Designing a nanobody against a copper-binding protein from Azospira inquinata

The target, a copper-binding protein from Azospira inquinata, or possibly one domain of it: MSPIPIAGQGTVPAESEAPAIPALIRKVDIAKARVMLTHAPVPSLHMSAMTMYFPVKDPAQLQGLKPGMKVQVVFSEREGRVEVAGIRAEE

The starting nanobody: QVQLVESGGGLVQPGRSLRLSCAASGYTIRLFTMAWYRQAPGKQRELVASITTRGTTNYADSVKGRFTISRDNGKNTVYLQMNSLKPEDTAVYYCNVEGSVYWGQGTQVTVSS

Here is the predicted structure of the unmutated complex.
């Protein structure tokens, strides 16, 4: 039986095949289209929990994000580097 | 836990060479730009060299032609080959994951006659 439908908030990552990773927003850099996250481990990418800037695939996803927000992040590897494929605020 | 460990520093005479190593753990360096910085006594920390995931390098003007940054993703290690060392290269050298909060404890390079 299929799982329940995607939530109606409209912030669901659109291109992820990877699990969402919980993270805390440290900084948002709109001009460089990147976000500093303290994120939980990402075993599929050989990352322990860490804090650093990640580029965001779709800069529009940064709109409304602020330091201190808890988020769910989907990471992807593109052209040999890690980027945020999707990011949504937690309640 | 992300950890960066620098090694290979020492006391050398001007004109000599040293090779620094940065062993990374807690993440694969393959997916990130890596950098070397240095800080001389009483000075601000400065970027020395960086290397992207695709191997593109960047150097401070003061070290171009003398220093070479490289990476060995299989060993999860970044290197800095320092040739033709000068007294003004004296500093503590740190490696860093670009855009991150992670720094090693550094390795001292002293160039003195």
């Amino acid at each position: 039986m299929s799982p329940i439908p995607i939530a109606g908030q409209g912030t669901v990552p659109a291109e992820s095949e990877a699990p969402a990773i919980p993270a805390l927003i440290r900084k948002v850099d709109i001009a460089k289209a990147r976000v500093m996250l303290t994120h939980a481990p990402v075993p599929s990418l050989h990352m322990s929990a860490m804090t650093m800037y990640f580029p965001v695939k779709d800069p529009a996803q940064l709109q409304g994000l602020k330091p201190g927000m808890k988020v769910q992040v989907v990471f992807s590897e593109r052209e040999g580097r890690v980027e945020v494929a999707g990011i949504r605020a937690e309640e | 836990q992300v950890q960066l460990v620098e090694s290979g520093g020492g006391l050398v005479q001007p004109g000599r060479s040293l090779r620094l190593s940065c062993a990374a753990s807690g993440y694969t360096i393959r997916l990130f730009t890596m950098a070397w910085y240095r800080q001389a006594p009483g000075k601000q920390r400065e970027l020395v060299a960086s290397i992207t995931t695709r191997g593109t390098t960047n150097y401070a003007d003061s070290v171009k032609g003398r220093f070479t940054i490289s990476r060995d993703n299989g060993k999860n290690t970044v290197y800095l080959q320092m040739n033709s060392l000068k007294p003004e290269d004296t500093a503590v050298y740190y490696c860093n994951v670009e855009g991150s909060v992670y720094w090693g404890q550094g390795t001292q390079v002293t160039v003195s006659s």

Residues are numbered sequentially along each chain, without an antibody scheme. Every structure and outcome here is a computed prediction, and none has been measured.

The site combines strands and loops. Target Leu45, Met47, Met50, Met52, Phe54 and Val82 offer a largely hydrophobic surface, with acidic target Glu77 and Glu79 nearby. The nanobody's first binding loop, CDR1, covers much of this surface. CDR2 approaches target residues 79 to 81, and CDR3 forms backbone hydrogen bonds with target Thr51 and Tyr53.

Each variant is made from, and compared with, the best design so far, called the reference. Residues belong to the binder unless marked as the target's.

Problem. What does Arg54Pro/Tyr102Gln do to the starting design?

Solution. It is predicted to be very harmful. In CDR3, Tyr102 lies against target Met50 and Thr51 and hydrogen-bonds to the latter's backbone. Glutamine keeps none of this, and neighbouring Ser100 and Val101 also lose packing. In CDR2, proline gives up only a glancing contact with target Glu79, so the missing ring seems the likelier cause.

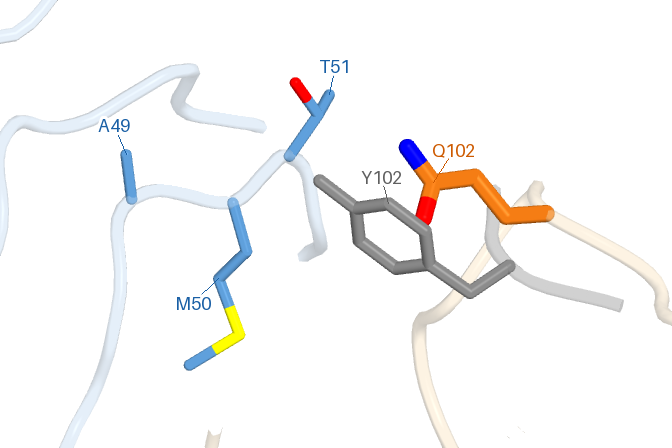
Tyr102Gln, with the old side chain in gray, the new one in orange, and target Ala49, Met50 and Thr51 in blue. Only one of the repeated predictions is pictured each time, with dashes for its possible hydrogen bonds; the text counts only contacts that most of the models share.

Problem. How does Leu31Ile/Arg54Gln/Tyr102Trp fare?

Solution. The prediction is that it is very harmful, and no reliable pose emerges. Leu31 in CDR1 ordinarily fits against target Leu45, Glu77 and Val82. Isoleucine stays hydrophobic and tryptophan stays aromatic, so shape may matter as well as chemical class, though no substitution is isolated.

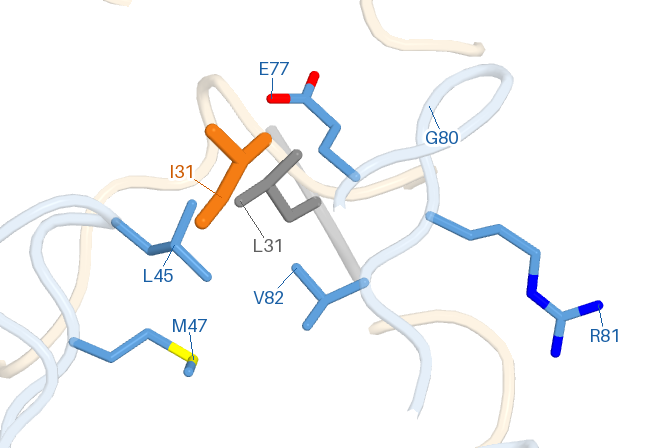
Leu31Ile among target Leu45, Glu77 and Val82.

Problem. What follows from Arg30Lys/Leu31Asn/Tyr102Ser?

Solution. This set is predicted to be severely harmful, leaving the binder's placement uncertain. Lysine keeps the charge of Arg30, which forms a salt bridge with target Glu77, but alters its reach. The small polar asparagine and serine probably cover the hydrophobic surface poorly.

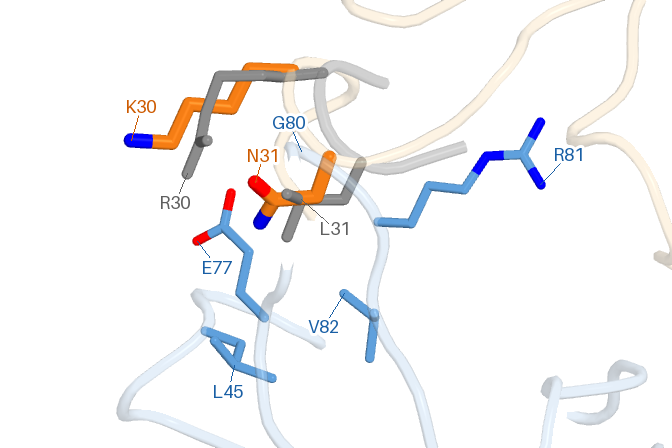
Leu31Asn and Arg30Lys near target Leu45, Glu77 and Val82.

Problem. What should we expect of Thr28Gly/Gly99Phe/Val101Leu?

Solution. It is predicted to be very harmful. Phe99 keeps the backbone bond to target Tyr53 and adds packing against target Arg34 and Tyr53. However, Gly28 has no side chain to lay against target His46, Leu101 loses its packing and backbone bond with target Thr51, and Ser100 leaves target Met52. The added aromatic contact apparently cannot repay these losses.

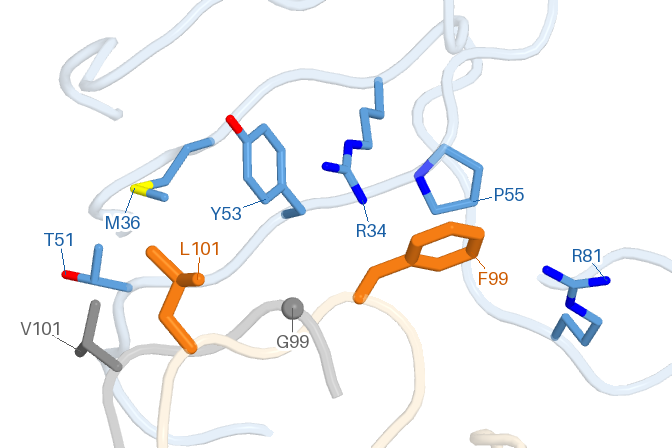
Gly99Phe and Val101Leu with target Arg34, Met36, Thr51 and Tyr53.

Problem. How does the design respond to Leu31Tyr/Phe32Ile/Val97Tyr?

Solution. The change is predicted to be highly harmful, with no dependable pose. In the reference, Phe32 nestles among target Met47, Met52, Phe54 and Val82, while Val97 also meets target Met52. Isoleucine may underfill that hollow, and the tyrosines may crowd its edges.

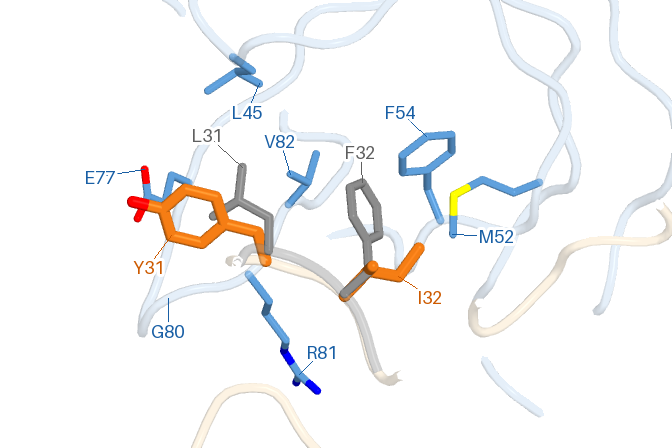
Leu31Tyr and Phe32Ile, overlaid on the reference pose, with target Leu45, Met52, Phe54 and Val82.

Problem. What about Phe32Tyr/Thr53Ile/Ser100Pro?

Solution. Together they are predicted to be very harmful, and the complex cannot be modelled with confidence. Tyrosine would bring a hydroxyl into the oily surroundings of Phe32. Proline would constrain the backbone where Ser100 rests on target Met52. Either could be costly, as could enlarging Thr53, which only grazes target residues 79 to 81.

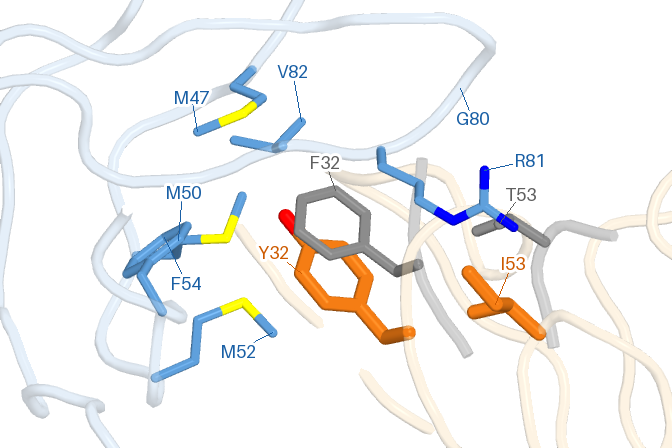
Phe32Tyr and Thr53Ile with target Met47, Met52, Phe54 and Gly80.

Problem. Where does Thr53Val/Gly99Tyr/Val101Ile take the design?

Solution. The variant is predicted to be very harmful. Val53 settles against target Gly80, and Tyr99 against target Arg34 and Tyr53, while Ile101 retains packing with target Met36 and Thr51. Yet the CDR3 backbone is no longer bonded to target Thr51 or Tyr53, and Ser100 loses target Met52. A bulky residue at 99 may shift the loop unfavourably.

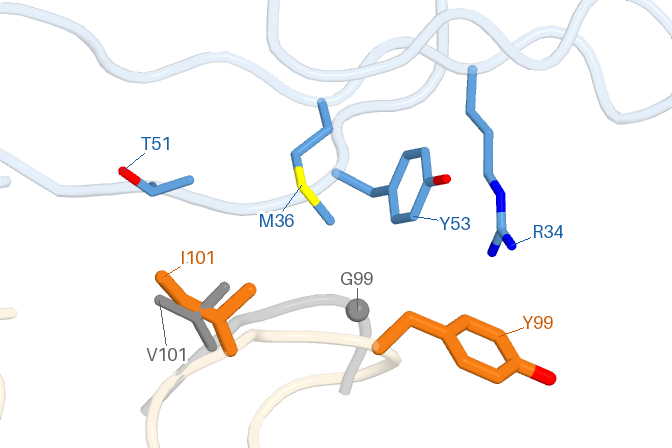
Gly99Tyr and Val101Ile beside target Arg34, Met36, Thr51 and Tyr53.

Problem. What is the effect of Tyr27Ala/Thr53Asp/Tyr102Thr?

Solution. The predicted effect is severely harmful, and no trustworthy pose results. Both tyrosines lean on target Met50 in the reference, and rings suit methionine's polarizable side chain. Their removal may uncover it, while aspartate could be repelled by target Glu79.

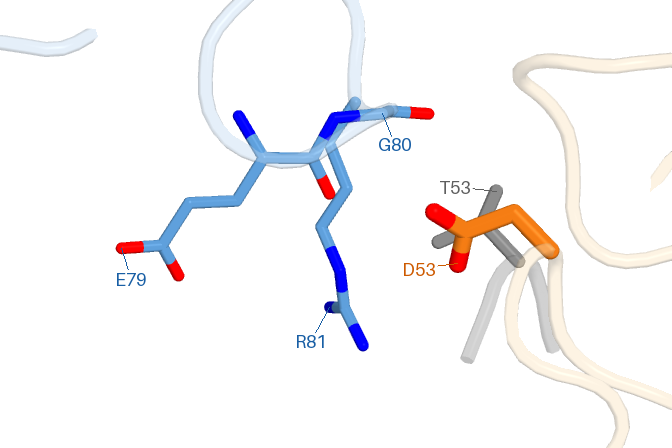
Thr53Asp beside target Glu79, Gly80 and Arg81.

Problem. How does Arg30Ser/Ser100Gln compare with the reference?

Solution. The pair is predicted to be very harmful, with the binder's position unresolved. Serine cannot replace the salt bridge to target Glu77, and glutamine may be too long for the space beside target Met52. The starting design remains the reference.

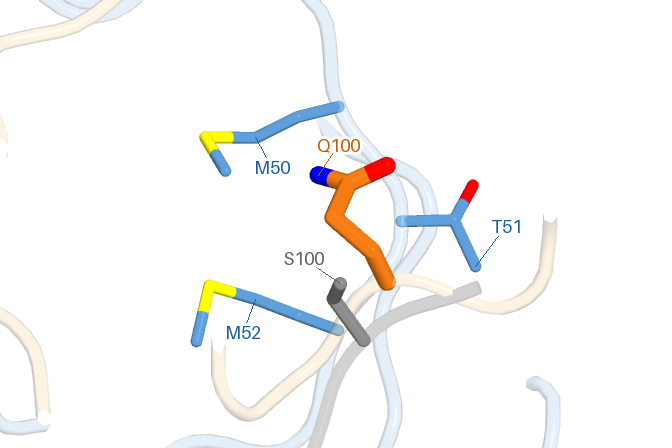
Ser100Gln, overlaid on the reference pose, with target Met50, Thr51 and Met52.

Problem. What comes of Thr28Arg/Gly99Ser/Val101Ile?

Solution. It is predicted to be helpful, and all three substitutions pass into the new reference. Arg28 lies against target His46, and Glu98 gains packing with target Met52. In this design Thr53 also rests on target Gly80 and Arg81, and Arg54 forms a salt bridge with target Glu79.

Much is lost, however. The backbone bonds at all three substituted positions disappear, Ile101 only brushes target Thr51, Leu31 leaves target Leu45, and Ser100 loosens from target Met52. Closer engagement of CDR2 may compensate, but the contacts do not clearly explain the gain.

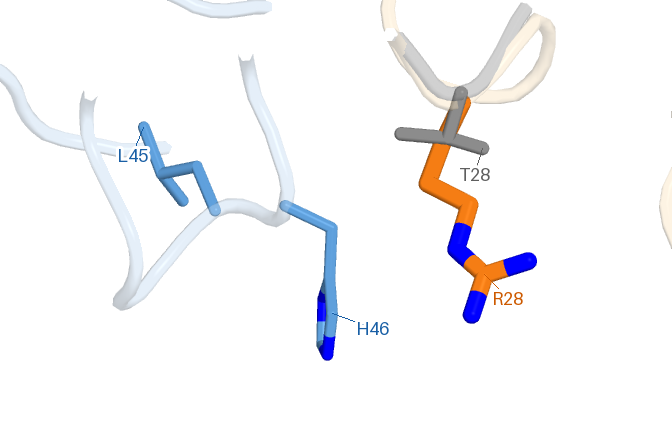
Thr28Arg beside target Leu45 and His46.

Problem. What does Phe32Tyr/Glu98Arg/Tyr102Asn do to this reference?

Solution. It is predicted to be very harmful and yields no credible pose. Arginine reverses the charge where Glu98 meets target Met52, and asparagine removes the ring beside target Met50. Tyr32 again puts a hydroxyl among hydrophobic neighbours, a plausible liability that is not tested alone.

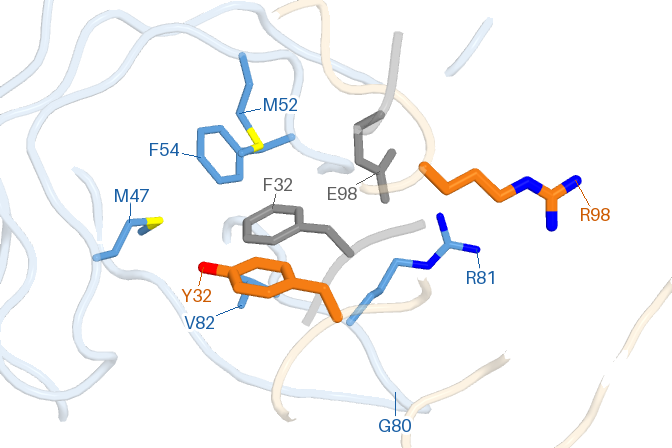
Phe32Tyr and Glu98Arg with target Met47, Met52, Phe54 and Val82.

Problem. How does Arg54Ile/Tyr102Leu turn out?

Solution. Strongly harmful is the prediction. Ile54 forfeits the salt bridge to target Glu79. Leu102 holds neither target Met50 nor Thr51, and Tyr27 also slips off target Met50. Ser100 and Ile101 regain packing, evidently too little to compensate. Hydrophobicity alone seems insufficient at 102.

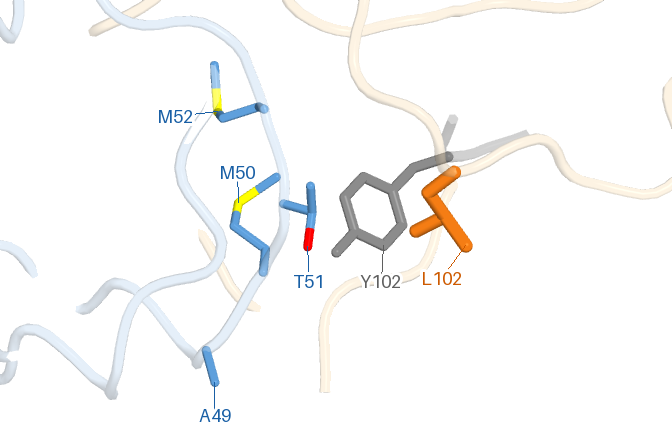
Tyr102Leu near target Met50, Thr51 and Met52.

Problem. What happens with Arg28Gln/Arg30Lys/Ser100Gln?

Solution. These substitutions are predicted to be very harmful. Gln28 stays against target His46 and adds a hydrogen bond to the backbone of target Leu45. But Lys30 loses the salt bridge to target Glu77, Gln100 finds no lasting partner, and Glu98 leaves target Met52. The bridge may need arginine's longer reach and forked tip.

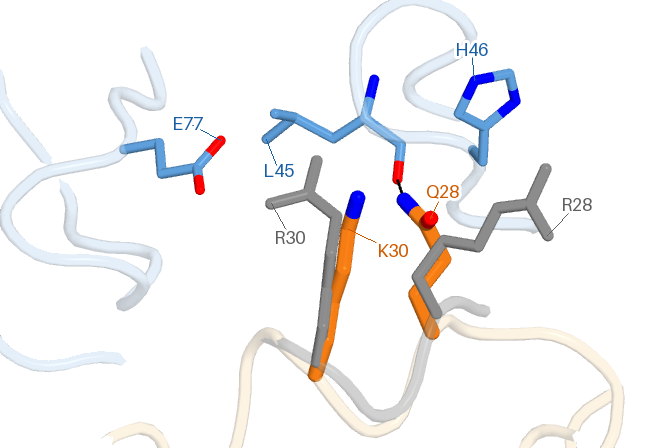
Arg28Gln and Arg30Lys with target Leu45, His46 and Glu77.

Problem. And what of Arg28Gly/Arg30Lys/Thr53Asn?

Solution. This variant is predicted to be highly harmful. Gly28 trades packing on target His46 for a backbone bond. Asn53 likewise trades packing on target Gly80 and Arg81 for a bond to the former's backbone. Lys30 again misses target Glu77, strengthening the inference that charge alone is not enough.

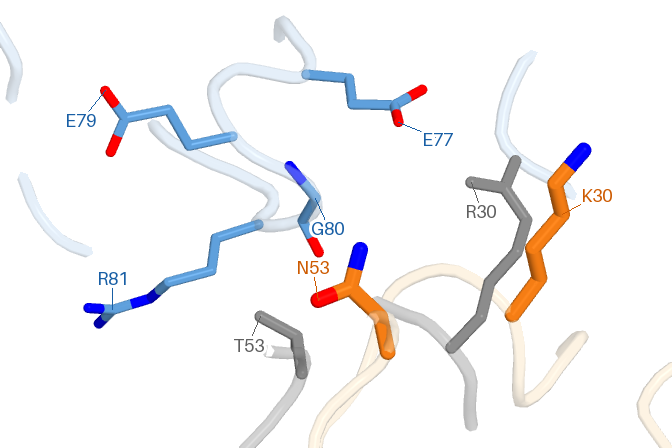
Thr53Asn and Arg30Lys with target Glu77, Glu79, Gly80 and Arg81.

Problem. What does Glu98Met/Tyr102Ser bring?

Solution. The exchange is predicted to be very harmful. Although more hydrophobic, Met98 does not keep the contact with target Met52. Ser102 loses target Met50 and Thr51, presumably because it has no ring and its hydroxyl cannot reach as far as tyrosine's. A new contact between Ile101 and target Met36 does not rescue it.

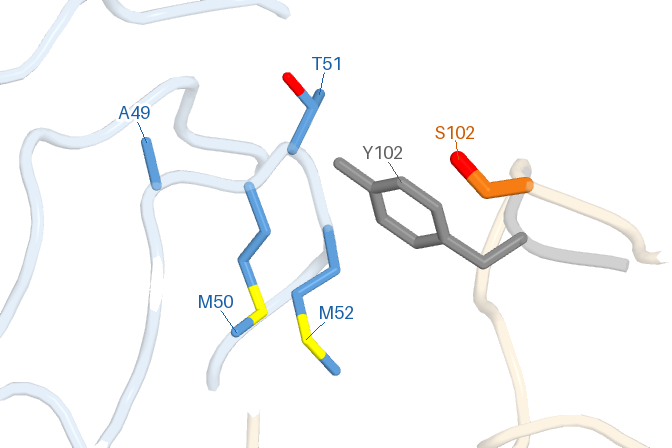
Tyr102Ser near target Met50, Thr51 and Met52.

Problem. How does Thr53His/Ser99Gly fare?

Solution. The pair is predicted to be helpful and is carried into the reference. His53 keeps the packing against target Gly80 and Arg81 and adds a hydrogen bond to the backbone of target Glu79, a combination that suits a flat, polar ring. With glycine restored at 99, the backbone bond to target Tyr53 returns. Ile101 packs and pairs its backbone with target Thr51, and Ser100 replaces Glu98 against target Met52. Glycine probably lets CDR3 lie closer to the strand, but the credit cannot be divided between the substitutions.

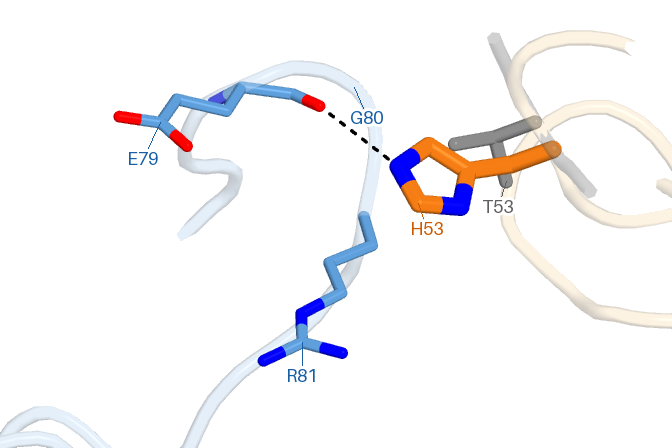
Thr53His beside target Glu79, Gly80 and Arg81.

Problem. What should we expect of Phe32Leu/Glu98Ala/Tyr102Asn?

Solution. It is predicted to be very harmful, and no pose can be trusted. Glu98 now only skims target Met52, so suspicion falls mainly on losing the rings, one in the hydrophobic hollow and the other against target Met50 and Thr51.

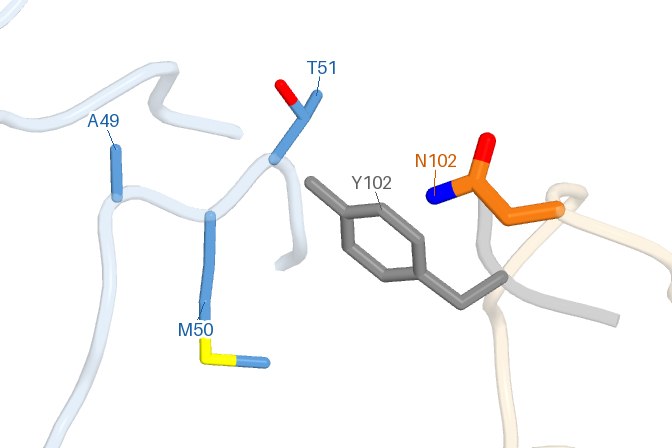
Tyr102Asn, overlaid on the reference pose, with target Ala49, Met50 and Thr51.

The best design overall carries Thr28Arg/Thr53His/Val101Ile relative to the start, and its interface is predicted with confidence.

Its sequence is: QVQLVESGGGLVQPGRSLRLSCAASGYRIRLFTMAWYRQAPGKQRELVASITHRGTTNYADSVKGRFTISRDNGKNTVYLQMNSLKPEDTAVYYCNVEGSIYWGQGTQVTVSS

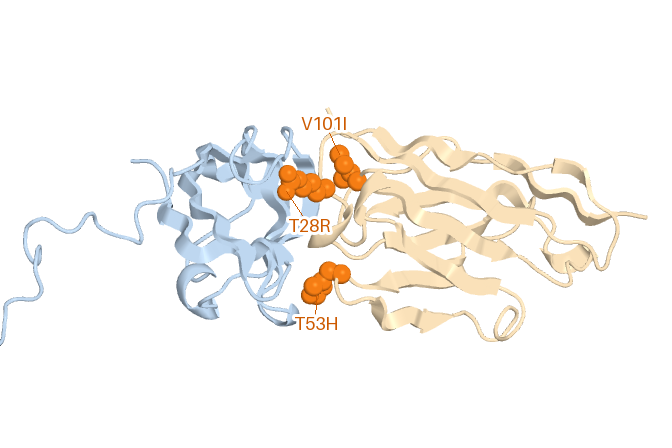
The final complex, with the target in pale blue, the binder in pale orange, and the side chains changed from the start as orange spheres.

What, then, does this target want from a binder? The predictions favor aromatic and aliphatic cover for its methionine-rich face: Phe32 among target Met47, Met52, Phe54 and Val82, Leu31 and Val97 alongside, and Tyr27 and Tyr102 on target Met50. Tyr102 also reaches the backbone of target Thr51.

Around that core, they favor Arg30 and Arg54 opposite target Glu77 and Glu79, Arg28 against target His46, and a histidine at 53 that both packs and hydrogen-bonds. In CDR3, small Gly99 and Ser100 followed by Ile101 go with backbone pairing to target Thr51 and Tyr53.

They disfavor replacing Phe32 or Tyr102, shortening Arg30 even to lysine, and placing bulky rings at 99 or glutamine or proline at 100. Because every variant combines substitutions, these preferences are inferences, strongest where the same contact is lost repeatedly, as at positions 30 and 102.